Mutations in a minibinder against an EthD domain-containing protein

The target was an EthD domain-containing protein from leotiomyceta.

Target sequence: MSEACIKLSFFFNKLPDVSYEHFYKHYGHVHADLTVGTKAFGQFNIQRYTQHHATPEMREKLRSIGMSVLDWDACSTLWVKSWEDAERFFGSPEYSKLADDCKHFMDTSNGIPCMAG

Starting binder sequence: SPERLVKVPLDPKRLTYVLLAKNEERGTYPVRGALLVRVSPGEIVILPVAMPDRTYTSVEEAKADVERLARAQHPEYFRN

Here is the predicted structure of the unmutated complex.
Amino acid sequence: MSEACIKLSFFFNKLPDVSYEHFYKHYGHVHADLTVGTKAFGQFNIQRYTQHHATPEMREKLRSIGMSVLDWDACSTLWVKSWEDAERFFGSPEYSKLADDCKHFMDTSNGIPCMAG
Amino acid sequence: SPERLVKVPLDPKRLTYVLLAKNEERGTYPVRGALLVRVSPGEIVILPVAMPDRTYTSVEEAKADVERLARAQHPEYFRN
Repeated sequence: MSEACIKLSFFFNKLPDVSYEHFYKHYGHVHADLTVGTKAFGQFNIQRYTQHHATPEMREKLRSIGMSVLDWDACSTLWVKSWEDAERFFGSPEYSKLADDCKHFMDTSNGIPCMAG
Repeated sequence: SPERLVKVPLDPKRLTYVLLAKNEERGTYPVRGALLVRVSPGEIVILPVAMPDRTYTSVEEAKADVERLARAQHPEYFRN
């Protein structure tokens, strides 16, 4: 259950020189497999990880009905049991390995906005 | 410890699968289980699957147990 969990959401765009097709395939398959394949879930009590693929097509559909749309290509969300677990994870070699993979598809030049709740 | 992930498909329409972590050094399964579900065209959900303190020597036996445990632990993704 996600009760008493802390939810962390990270918003980002594709690298400028990467196609949308490549971005979503790498993010949704390669990066997803790396994420669940690390020891991080058991070691840091990660309860859930999600990817939201905010495609340009879907953003255009929202705009066409008058919505103010967040202009991000993707949002990753992570559920942890405690702030201590989050701190341990983000300071870990397991996280560093995932962050290294992000260099292949994710634009980190202006940081990665995050929201916690 | 050398580990290799093996995808075991459960539902090709939803791209639902579990991951088995084969311990290449011991030749046994599973070290860890995980469930990946494509919930919609724009959303992927990934959940841990808690595994018993045992090992398996065949992929068929490990698959059956990981599938049983994934269904028990995350039943919402296996209902019609």

All structures were computed rather than measured, as was every verdict on whether a mutation strengthened, weakened or maintained binding.

The double mutant R32G/Y77D was predicted to be strongly deleterious relative to the starting design. Binder loop residue R32 had hydrogen-bonded to the backbone of target G37 and T38 and rested against K39, while binder Y77 had hydrogen-bonded to target R48. The mutant could not be placed reliably on the target. Losing both polar anchors may explain this, and the starting design remained the current lead.

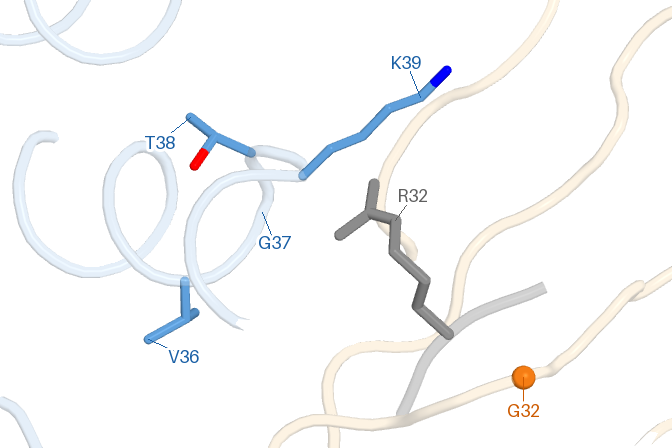
R32G near target V36, G37, T38 and K39, with the mutant laid onto the earlier pose (old side chain gray, new one orange, target residues blue). The close-ups each come from a single predicted structure, whose polar contacts are dashed; only those that persist from model to model count as bonds in the text.

R32S with L47Y was expected to reduce affinity sharply. S32 made no lasting contact, probably being too short to reach the target backbone. In binder strand 5, L47 had packed against target R48, whereas Y47 only grazed R48 and F41. Binder Y77 also lost its hydrogen bond, and a new salt bridge from binder E3 to target K39 did not compensate.

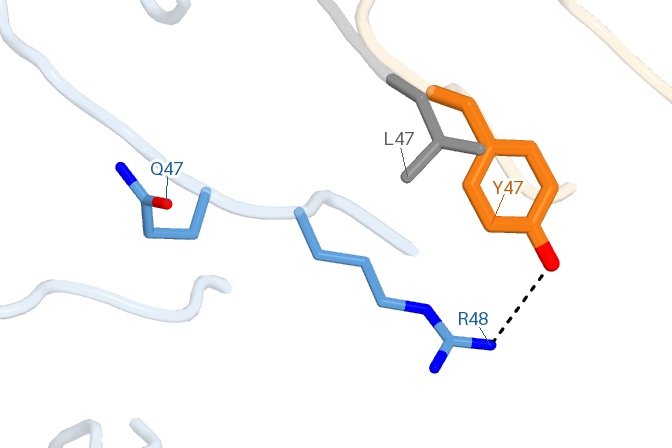
L47Y beside target Q47 and R48.

R38L, in binder strand 4, was predicted to be deleterious. The arginine had only brushed target G28, H29 and H53, but leucine kept no stable contact, and binder I44 stopped packing on target Q51. A long polar side chain may suit these histidines better.

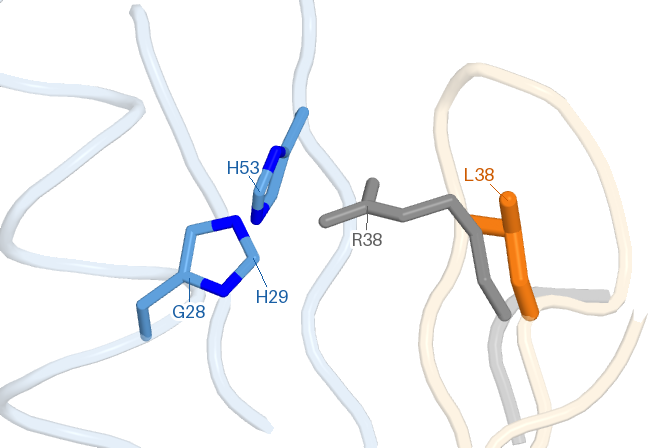
R38L near target G28, H29 and H53.

In strand 1, L5G was expected to reduce affinity greatly. L5 had covered target G37, which glycine had no side chain to do. The binder shifted, losing the salt bridge from its K7 to target D33 and the packing of its I44 on target G28 and Q51. Some bulk here may help hold the binder's orientation.

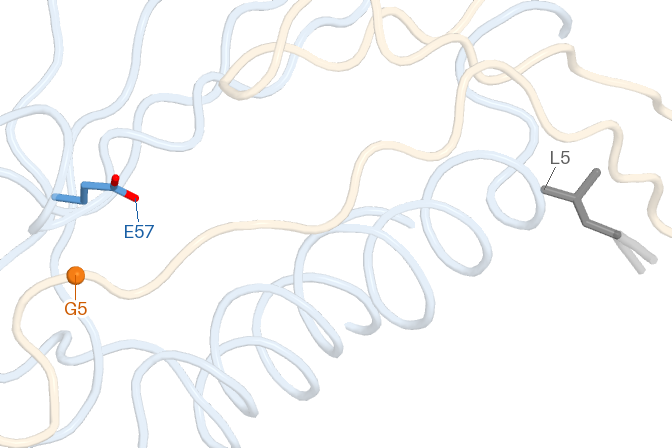
L5G with target E57, the old binder laid onto the new pose.

Combining K7L with R38L was predicted to be strongly deleterious. Leucine in strand 1 could not replace the salt bridge to target D33 and merely skimmed target H29, while L38 again found no partner. The penalty exceeded that of R38L alone, suggesting that the charge pair mattered.

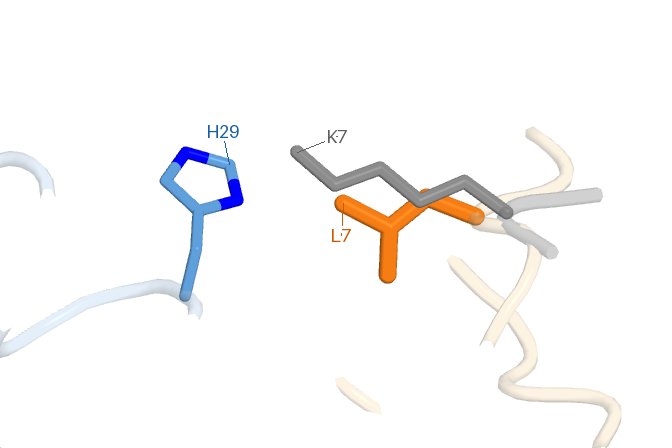
K7L near target H29, the old binder laid onto the new pose.

The L36Q/H74F mutant was expected to reduce affinity. In strand 4, L36 had lightly touched target A32 and D33, and the more polar Q36 was similarly marginal against G28 and D33. Binder loop position 74 had no lasting contact in either form. Binder I44 lost its packing on target Q51, but neither mutation could be singled out as the cause.

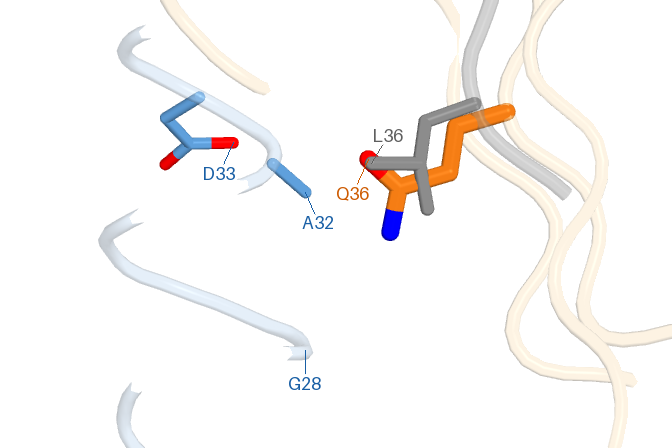
L36Q near target G28, A32 and D33.

E3V together with L47F was predicted to be highly deleterious. V3 gave up a faint loop contact with target K39, and F47 hardly reached target R48. Binder L5 and I44 also lost packing. Both aromatic replacements of L47 thus loosened its contact with R48, hinting that a ring fits poorly there, although neither was tested alone.

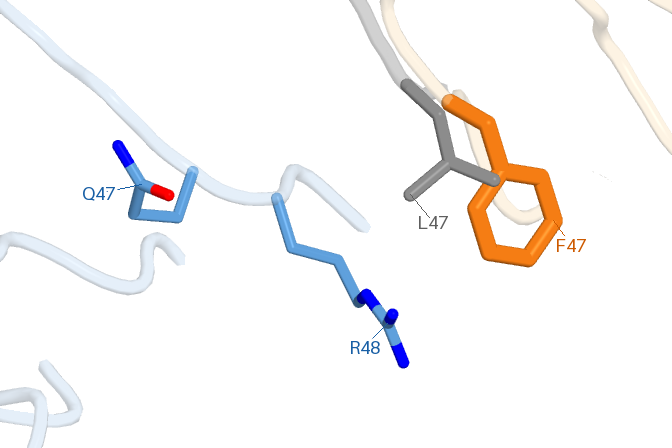
L47F beside target Q47 and R48.

R32E paired with I46V was predicted to be deleterious. E32 still lay against target K39, whose charge it complements, but could not donate arginine's hydrogen bonds to the target backbone. In strand 5, V46 kept the backbone hydrogen bond to target Y49 and the packing on F41 and Y49, but the shorter side chain no longer reached A32 or V36. Either loss could have contributed.

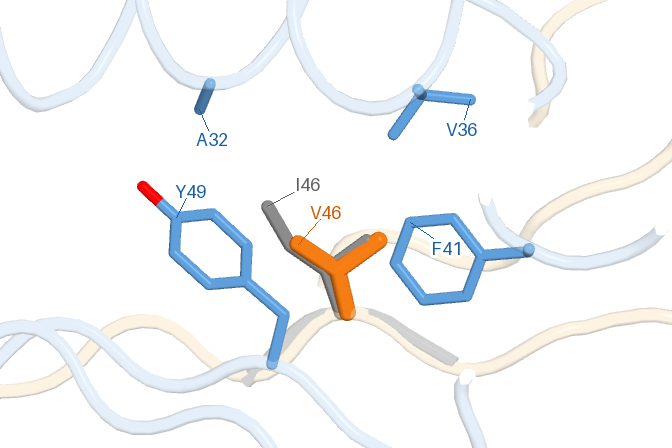
I46V among target A32, V36, F41 and Y49.

P48V, also in strand 5, was expected to reduce affinity substantially. Valine preserved proline's packing on target F41 and added both packing and a backbone hydrogen bond with target Q47. These contacts did not explain the result; proline's constraint on the backbone may have been what mattered.

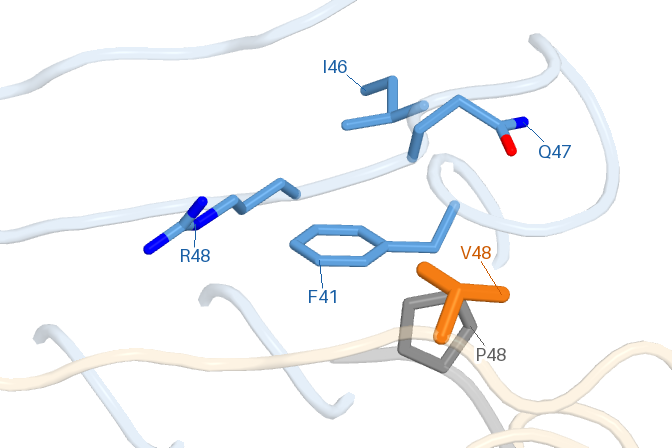
P48V near target F41, I46, Q47 and R48.

The R38L/V45I mutant was predicted to be strongly deleterious. V45 had packed on target T50, and the larger I45 reached R48 as well. Meanwhile, binder Y77 lost its hydrogen bond to R48, and the losses seen with R38L alone recurred. The added bulk may have disturbed R48, deepening the penalty.

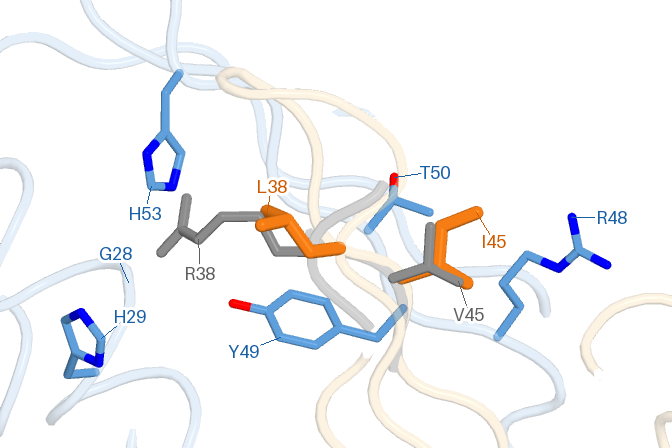
V45I and R38L with target G28, H29, R48, Y49, T50 and H53.

I44H was expected to reduce affinity. Histidine maintained the backbone pairing of strand 5 with target Q51, but its side chain lay against target H53 instead of G28 and Q51. A branched aliphatic residue apparently filled that space better than a polar ring.

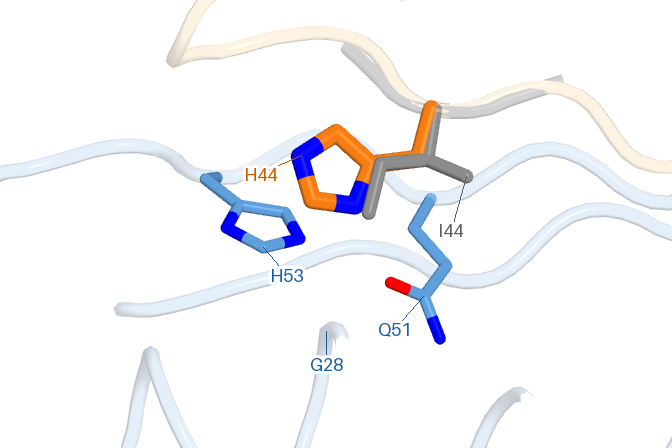
I44H near target G28, Q51 and H53.

I46Y was predicted to be highly deleterious. Tyrosine retained the contacts with target A32, V36 and Y49 but lost F41. The binder moved, bringing its L35 onto target V36 and F41 and breaking its K7 salt bridge to target D33. The ring was probably too large for this hydrophobic patch.

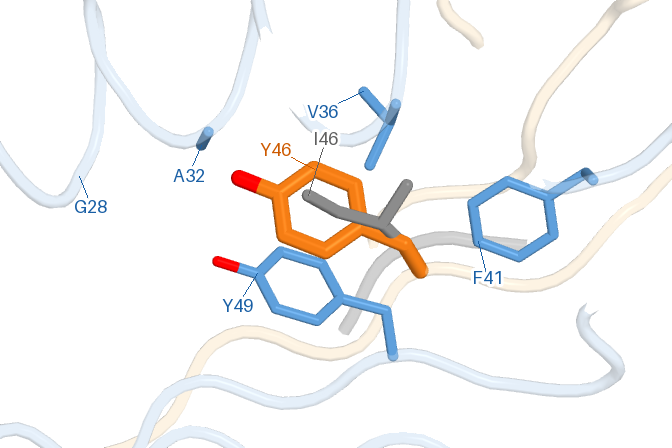
I46Y among target G28, A32, V36, F41 and Y49.

Two loop mutations, G42N and A50P, were together expected to enhance affinity. G42 had offered only a backbone hydrogen bond to target H53. N42 kept it, packed on H53, and added hydrogen bonds to the H53 backbone and to target T55. Binder position 50 had no stable contact before or after. The asparagine was the more visible explanation, though proline may have stiffened its loop. This mutant became the current lead.

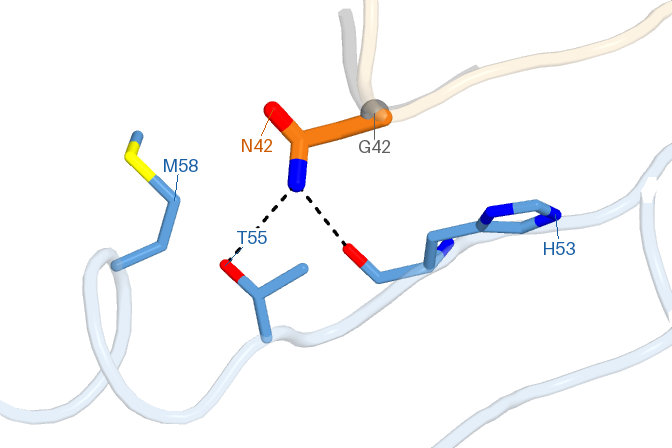
G42N near target H53, T55 and M58.

On that background, I46V with P48G was predicted to be deleterious. V46 lost isoleucine's contacts with target A32 and T35. P48 had packed on target F41 and Q47, whereas G48 only grazed F41. Thinner hydrophobic packing and a looser backbone were both plausible causes.

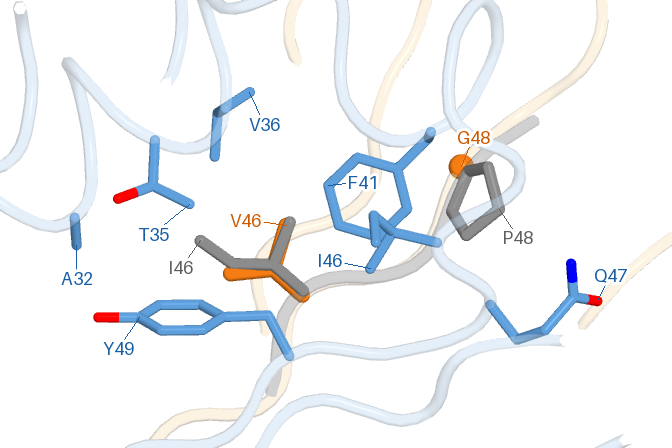
I46V and P48G with target A32, T35, V36, F41, Q47 and Y49.

E76Y was predicted to be neutral. The loop glutamate had made only glancing contact with target R48, and tyrosine made none that persisted, suggesting that this charge contributed little. The mutation was not kept.

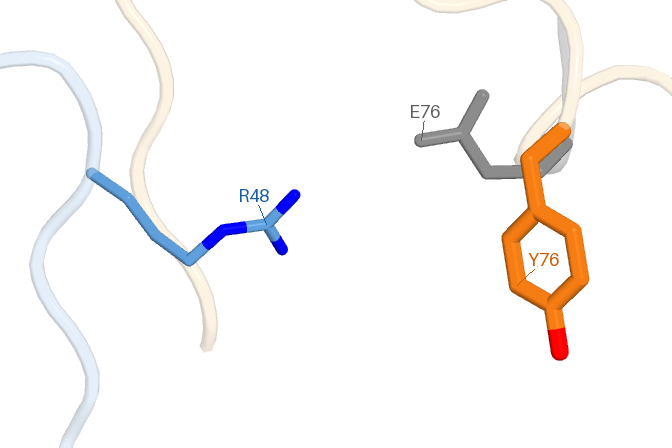
E76Y near target R48.

The L19I/P30R mutant was predicted to be beneficial. In the current lead, L19 of strand 2 no longer held its original contact with target V36, whereas I19 packed on both D33 and V36. Position 30, in strand 3, had no lasting target contact with either residue. Binder R32 gained packing on target G37, though it also came near the like charge of K39. Isoleucine's fit or the removal of a strand proline could have helped, and both mutations were carried forward.

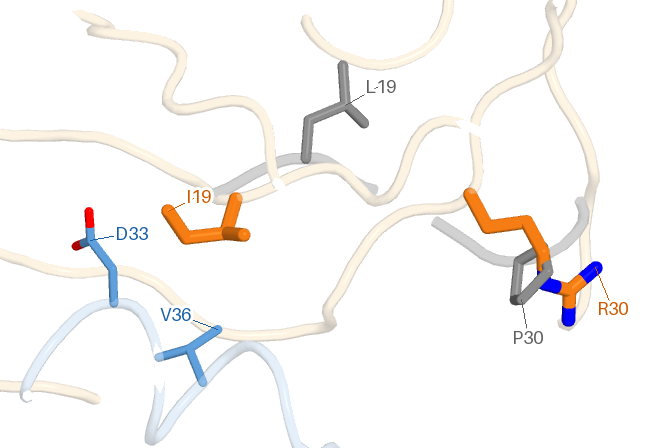
L19I and P30R with target D33 and V36, the old binder laid onto the new pose.

L5M was expected to enhance affinity over the current lead. Methionine touched target G37 more lightly than leucine had, and binder I19 lost its packing on target D33, so the contacts did not account for the gain. The mutation was kept.

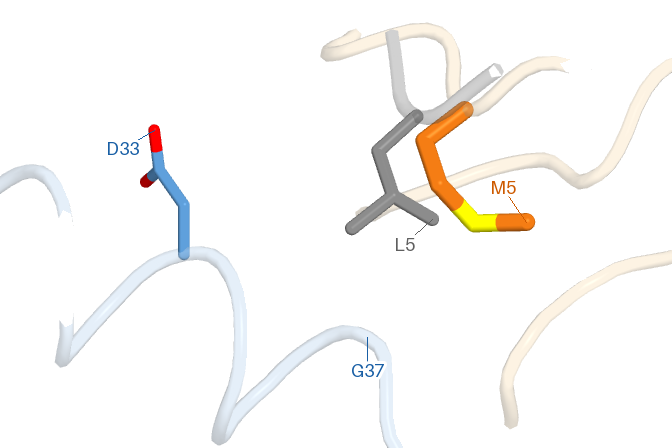
L5M near target D33 and G37.

The best design carried L5M, L19I, P30R, G42N and A50P. It had a confidently modelled interface and was predicted to bind far better than the starting design.

Final binder sequence: SPERMVKVPLDPKRLTYVILAKNEERGTYRVRGALLVRVSPNEIVILPVPMPDRTYTSVEEAKADVERLARAQHPEYFRN

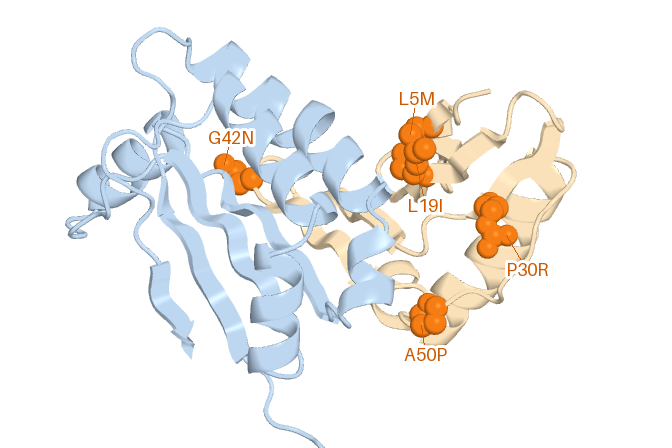
The final complex, with the target pale blue, the binder pale orange and the side chains that differ from the start as orange spheres.

Overall, the predictions favored a binder that paired its backbone with the target's strand, through binder positions 42, 44 and 46 against target H53, Q51 and Y49. They favored moderately sized aliphatic side chains along this edge (I44, V45, I46 and L47), followed by P48 on target F41. Binder I46 appeared well sized for the patch around target V36, F41 and Y49, and N42, introduced alongside P50, added polar contacts at target H53.

Against the target's helical residues, the predictions favored binder K7 and Y17 as salt-bridge and hydrogen-bond partners for target D33, R32 as a donor to the target G37 backbone, and R38 beside target G28 and H29. They also favored M5 and, together with R30, I19 on target V36. They disfavored glycine at binder position 5, leucine at 38, rings at 44 or 46, and valine at 48. On the weaker evidence of double mutants, they also argued against replacing K7 or R32, enlarging V45, shortening I46 or placing an aromatic residue at 47.